Design review of a minibinder against a GntR family regulator

The target was a bacterial regulatory protein of the GntR family, from Bacillota.

Target sequence: MFFIDTLSEVPIYTQICNGIIKEIAEGNLKNGDELPSVRQLAKDFGINPMTVNKAYGILKSENIIEIDRRIGSIVYVRCTKKILKT

Starting binder sequence: SLEEEIEEVKRRLRKVRRRMRVVEAILQKLPRAVDLAEEAVEASGSEEDKRVLKALKDIEDEVGYIYFDLFDEEYDLKEELEELEEELEEERQ

Predicted structure:
Amino acid sequence: MFFIDTLSEVPIYTQICNGIIKEIAEGNLKNGDELPSVRQLAKDFGINPMTVNKAYGILKSENIIEIDRRIGSIVYVRCTKKILKT
Amino acid sequence: SLEEEIEEVKRRLRKVRRRMRVVEAILQKLPRAVDLAEEAVEASGSEEDKRVLKALKDIEDEVGYIYFDLFDEEYDLKEELEELEEELEEERQ
């Protein structure tokens, strides 16, 4: 998916957010695609799940992803038409 | 009044942030408990150990969902506060 640089001054949760946004922008992640669970992503990167929770919380609050409590996270692209409604 | 609304939002924001700190502390510690339960299952294969592992994973998931709800609430309150403060500044001009 993307790389994490633990030596960077950029917080790891920020790197996760930016990496997922980049994958969406490049078309590698599309609306409706599943992301790994918090536990699985943390295991894949060798980091504490709390760091992934923070990143997913940010992405969810910004409506970049949606979290289904039964099956994990579902990635979706937010429609810009939301802004035009106002 | 706008000032009263701002103070109420600030109060709610402080409460949410306190709750978030407690939940974050729990989420920081739960992975170790899950790891220990996984080690026990790997060593024994017993059904009792598997039940403990499942229970801990379920708890970790539920606390995570509480965290996401709190994160959403904090996010919304921050946006509301910014809007109200901007409105107040415009009134004073």

Nothing here was measured in an experiment; both the structures and the effects on binding are computational predictions.

Step 1 made the binder mutation Y65->R. In this variant, predicted binding was weaker than in the starting design, which remained the baseline. The tyrosine had rested against target R69, whereas the arginine variant could not be placed reliably on the target. Repulsion between the two arginines was a plausible cause.

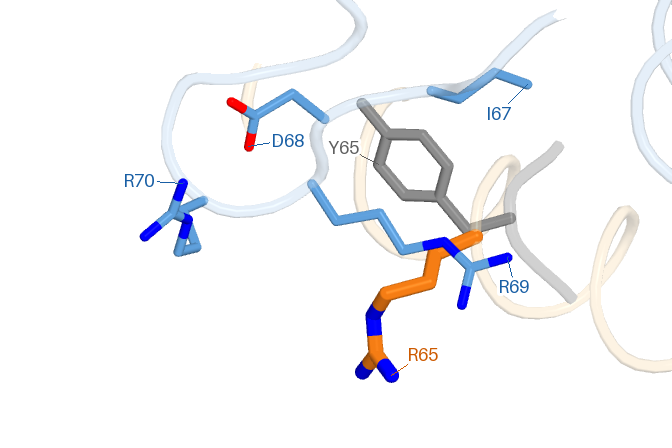
Y65->R beside target I67, D68, R69 and R70, with the old side chain in gray, the new one in orange and target residues in blue. Throughout, dashed lines are the polar contacts of just the one model drawn; the text goes by what most predictions agree on, which may be fewer bonds.

Step 2 combined L27->K + F68->Y + F71->Q. The computed verdict on binding was strongly unfavorable, and the baseline stood. Binder L27 had touched target M50, binder F68 had covered target N53, Y56, G57, K60 and I67, and binder F71 had lain over target G57, I58 and S61. No dependable model of the complex emerged. Each mutation added polarity to a hydrophobic contact, which may explain the loss, but their effects could not be separated.

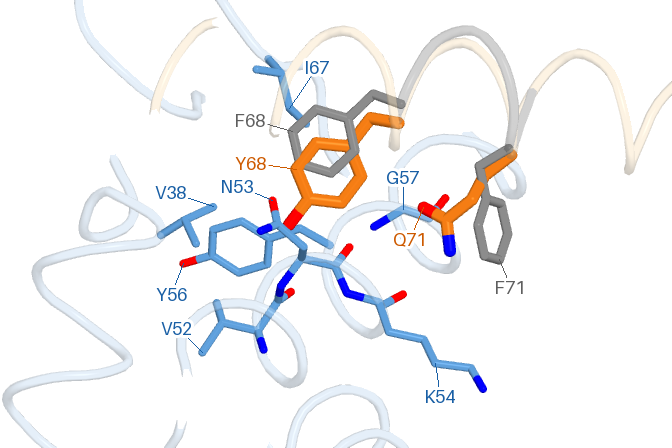
F68->Y and F71->Q near target N53, K54, Y56, G57 and I67, with the variant overlaid on the earlier design's pose.

Step 3 tried F71->R alone. In silico, affinity declined sharply relative to the baseline, and the mutation was dropped. The variant's position on the target was uncertain. The patch around target G57 and I58 probably favored a nonpolar cover, since burying a charged group there would mean stripping away its water.

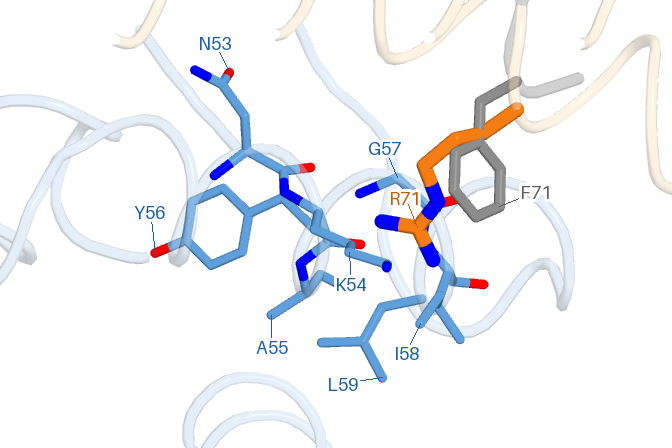
F71->R near target K54, G57 and I58, with the variant overlaid on the earlier design's pose.

Step 4 introduced F68->M. The affinity prediction showed an improvement, and this variant became the baseline. Methionine kept the ring's contacts with target N53, Y56, G57 and I67, though not K60. Elsewhere, binder E24 gained a salt bridge to target K54, binder L27 reached target N53, and binder K57 made a backbone hydrogen bond with target R39. Binder Y67 left target M50, and binder D72 lost its hydrogen bond to target S61. A flexible side chain may have fitted this site more easily than a rigid ring.

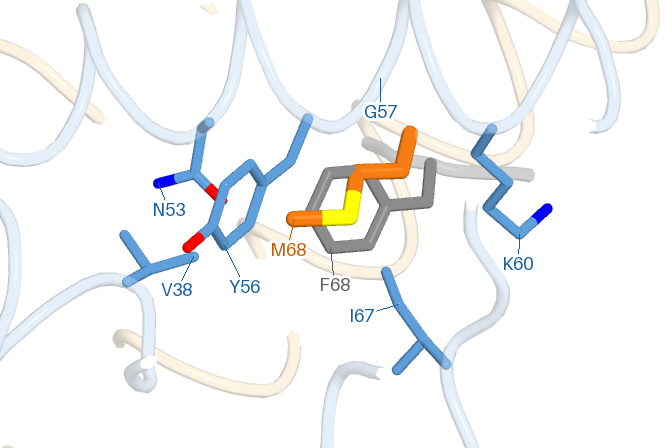
F68->M among target V38, N53, Y56, G57, K60 and I67.

Step 5 applied P31->I + G64->M + F71->M. In this variant, modelled binding was stronger than in the baseline, and all three mutations were carried forward with M68. Binder I31 kept proline's contact with target P49 and added target M50 and a backbone hydrogen bond with target R39. Glycine 64 had only grazed target N53, while methionine packed against both N53 and target V38. Binder M71 covered target K54, G57 and I58, as phenylalanine had in the previous baseline.

Target R39 also gained packing from binder V34 and salt bridges from binder D35 and E38, while losing its contacts with binder K57. Binder L27 withdrew from target N53. Replacing proline and glycine may have steadied the helices while filling space at the interface, but no single mutation could be credited.

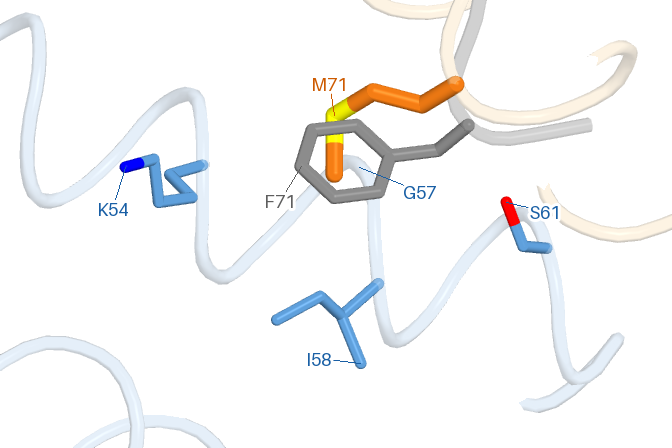
F71->M against target K54, G57, I58 and S61.

Step 6 tested M64->Y + M68->Y + D69->H. The predicted effect on binding was very unfavorable, so none was kept. Binder Y64 still met target V38 and N53, and binder Y68 hydrogen-bonded to N53 but no longer touched target Y56. Histidine gave up the salt bridge from binder D69 to target K60 and found no lasting partner. The first helix also lost its hydrogen bonds with target N48 and R39, suggesting that the added bulk had shifted the binder.

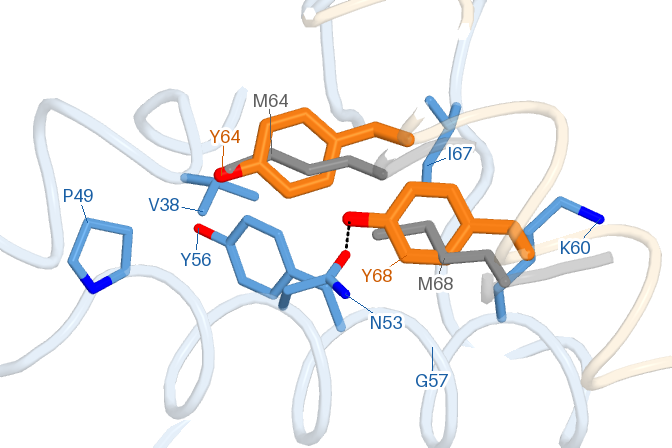
M68->Y and M64->Y near target V38, N53, Y56, G57, K60 and I67.

Step 7 made E24->V + L27->W + M71->Y. Computed affinity fell far below the baseline, which was retained. Binder E24 and L27 had both leaned on target M50, and binder M71 on target K54, G57 and I58. The variant had no reliable bound arrangement, so crowding by the larger rings was only a possible explanation.

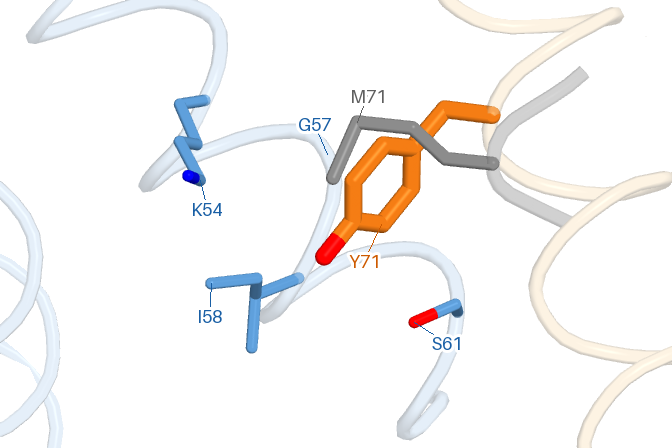
M71->Y beside target K54, G57, I58 and S61.

Step 8 introduced E60->H. The affinity estimate marked a large decline from the baseline, and glutamate stayed. It had packed against target R39 and formed a salt bridge with it; histidine kept the packing but offered a hydrogen bond instead. Binder K57 and D61 picked up contacts with R39, while binder I31 lost its hydrogen bond there and binder Q28 left target N48 and M50. A mostly neutral histidine was probably a poor substitute for a carboxylate beside this arginine.

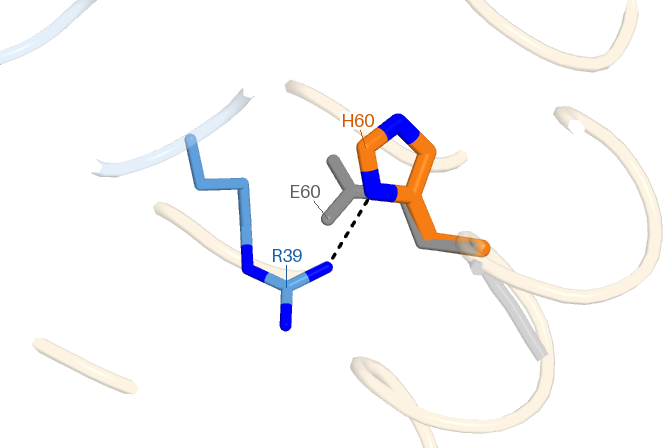
E60->H next to target R39.

Step 9 tried L27->Q. This variant was predicted to hold the target more weakly than the baseline and was set aside. Both side chains touched target M50, but a polar amide likely suited the methionine less well than leucine did. Binder D61 gained a hydrogen bond to target S73, while binder Q28, Y67 and D69 lost their respective links to target N48, M50 and K60.

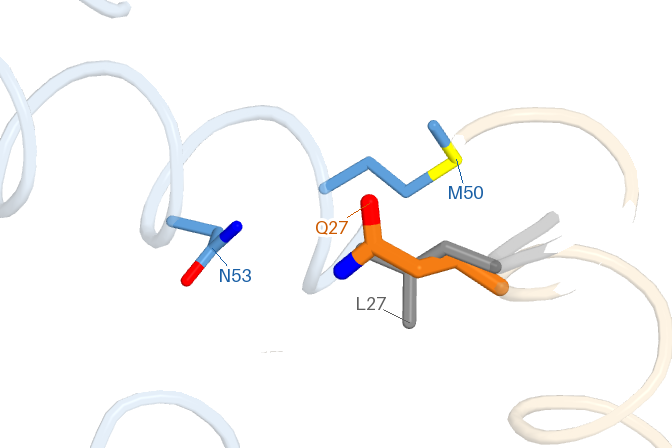
L27->Q beside target M50 and N53.

Step 10 combined E60->D + D69->Q + D72->F. The modelled binding verdict was heavily unfavorable, leaving the baseline unchanged. The shorter binder D60 kept the salt bridge to target R39 but not the packing. Binder Q69 had no stable contact, and binder F72 lay against target G57, K60 and S61 without aspartate's hydrogen bond to S61. Target K60 thus lost both its acidic partners, a plausible contributor to the decline. Contacts from binder Q28 and I31 were lost as well, although binder M64 gained a backbone hydrogen bond with target N53.

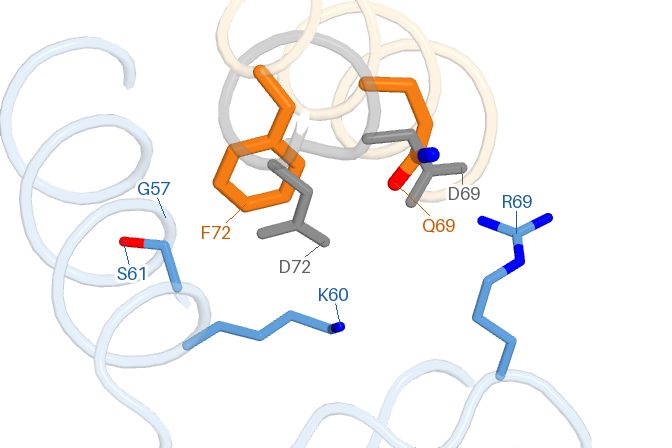
D72->F and D69->Q near target G57, K60, S61 and R69.

Step 11 applied M64->I + Y65->W + M71->I. In silico, affinity declined relative to the baseline, and the set was discarded. Binder I64 lost target V38 and binder I71 lost target K54, consistent with a branched side chain lacking methionine's reach. Tryptophan kept target I67 and R69 and added target K60, but gave up tyrosine's hydrogen bond to target S73. The salt bridges from binder E38 to target R39 and from binder D69 to target K60 also disappeared.

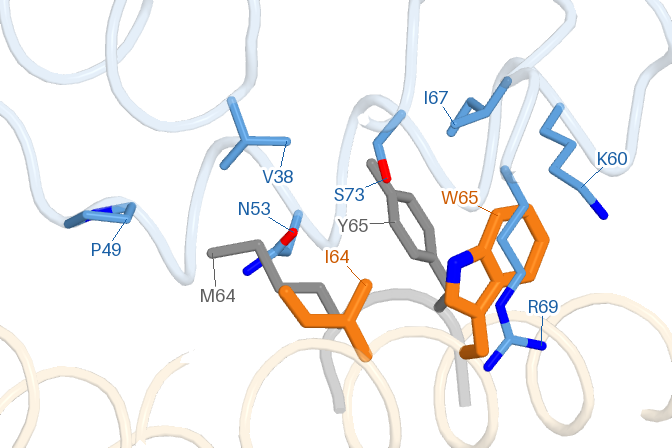
Y65->W and M64->I near target V38, N53, K60, I67, R69 and S73.

Step 12 tested Y67->W. The affinity prediction registered a decline from the baseline, so tyrosine remained. Tryptophan preserved the contact with target M50 and extended to target K54, but binder M71 lost its own contact with K54. Binder Q28's hydrogen bond to target N48 and binder E60's packing against target R39 went too. The larger ring may have displaced more useful contacts than it supplied.

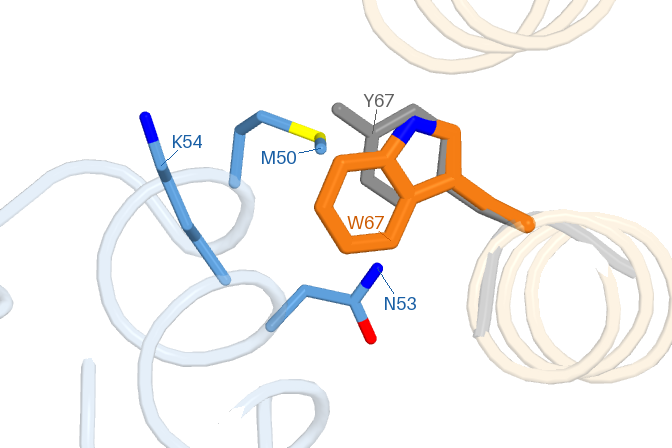
Y67->W beside target M50, N53 and K54.

Step 13 made K57->E. Predicted binding in this variant was about as strong as in the baseline, which was kept. Neither lysine nor glutamate at binder position 57 touched the target consistently, which probably explained why reversing the charge mattered so little.

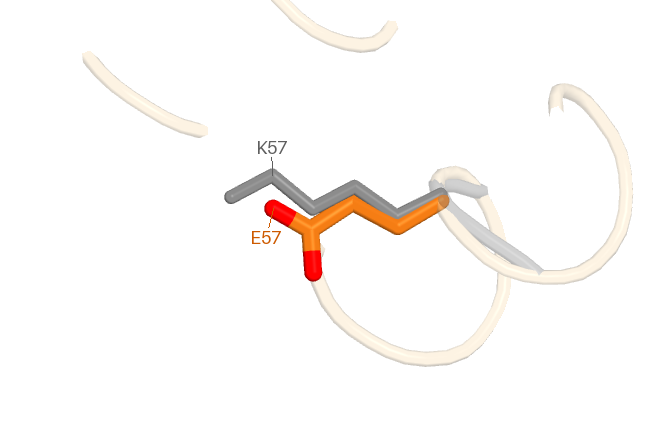
K57->E, with no target residue close enough to be drawn.

Step 14 tried M64->Y alone. The computed effect on binding was strongly unfavorable, and methionine stayed. Tyrosine retained target V38 and N53 and added target I67. However, binder M68 lost target Y56, binder E60 stopped packing against target R39, and binder Q28 lost its hydrogen bond to target N48. The ring appeared too bulky to fit without disturbing other contacts. This mutation could have accounted for the decline in step 6, leaving the other two mutations there unresolved.

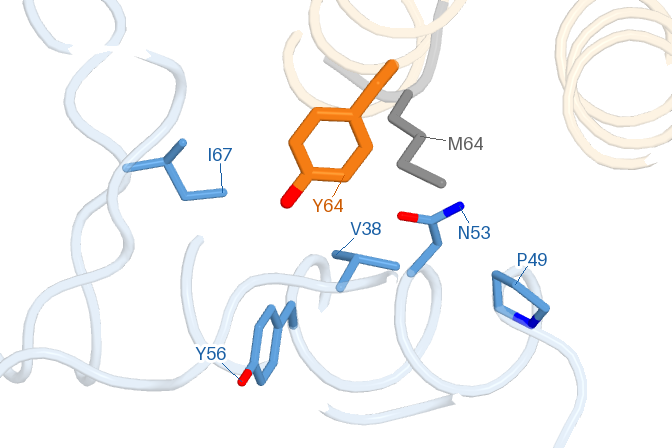
M64->Y among target V38, P49, N53, Y56 and I67.

Step 15 combined Q28->W + V34->E + M68->N. Modelled affinity dropped steeply relative to the baseline, and none was adopted. Binder Q28 had engaged target N48 and M50, binder V34 had touched target R39, and binder M68 had filled the site around target Y56, G57 and I67. No trustworthy complex was obtained. A short, polar asparagine may have filled that site poorly, but either accompanying mutation could also have been responsible.

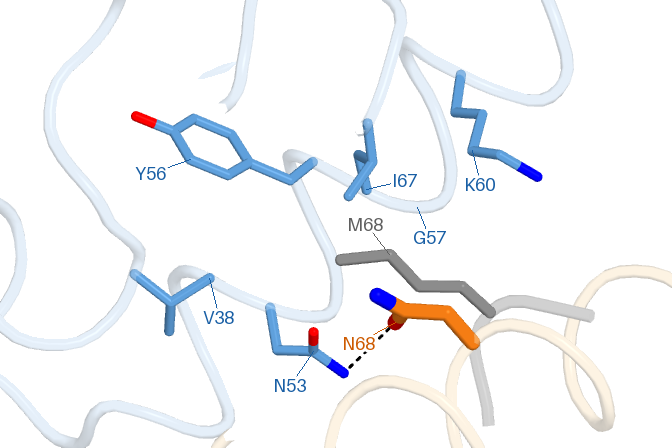
M68->N among target V38, N53, Y56, G57, K60 and I67.

Step 16 introduced Y65->A. The affinity estimate showed no real departure from the baseline, which stayed in place. Alanine still touched target R69 but lost target I67 and S73, and binder D69's salt bridge to target K60 lapsed. The contacts did not explain why these losses cost so little. The result suggested that the decline in step 1 came from adding arginine more than from removing tyrosine, although the baselines differed.

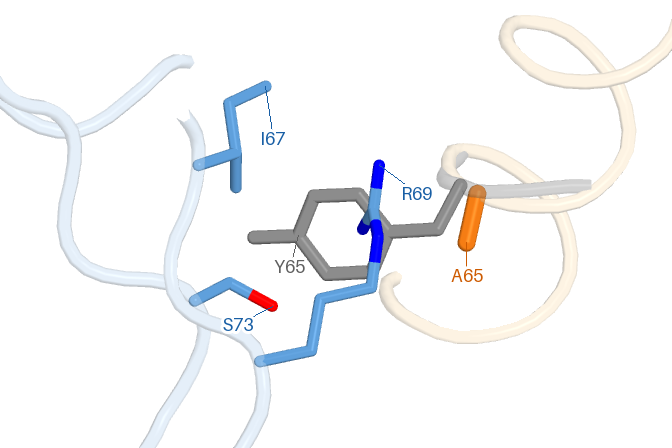
Y65->A beside target I67, R69 and S73.

The best design overall came from step 5 and carried P31->I + G64->M + F68->M + F71->M. Its predicted binding was far better than that of the starting design, with moderate confidence in the modelled interface.

Final binder sequence: SLEEEIEEVKRRLRKVRRRMRVVEAILQKLIRAVDLAEEAVEASGSEEDKRVLKALKDIEDEVMYIYMDLMDEEYDLKEELEELEEELEEERQ

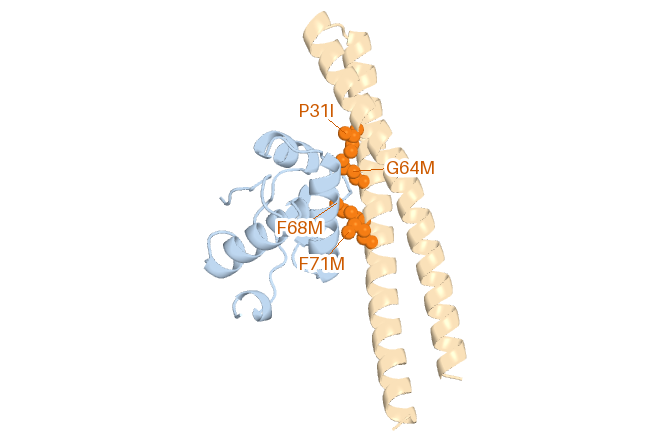
The final complex, with the target in pale blue, the binder in pale orange and the side chains that differ from the start as orange spheres.

The predictions favored flexible, nonpolar side chains at binder positions 64, 68 and 71, covering target V38, I67 and the helix from N53 to I58. The best design had methionine at all three, though its benefit was isolated only at 68. On the first helix, they favored keeping nonpolar L27 and I31 against target M50, and the hydrogen bond from binder Q28 to target N48 was often missing in poorer variants. Around this core they favored acids, with binder D35, E38 and E60 facing target R39, and binder D69 and D72 facing target K60.

Single mutations argued against glutamine at binder position 27, histidine at 60, tyrosine at 64, tryptophan at 67 and arginine at 65 or 71, while glutamate at 57 and alanine at 65 were tolerated. Overall, the predictions favored a snug hydrophobic core without added aromatic bulk, bordered by acidic partners for target R39 and K60.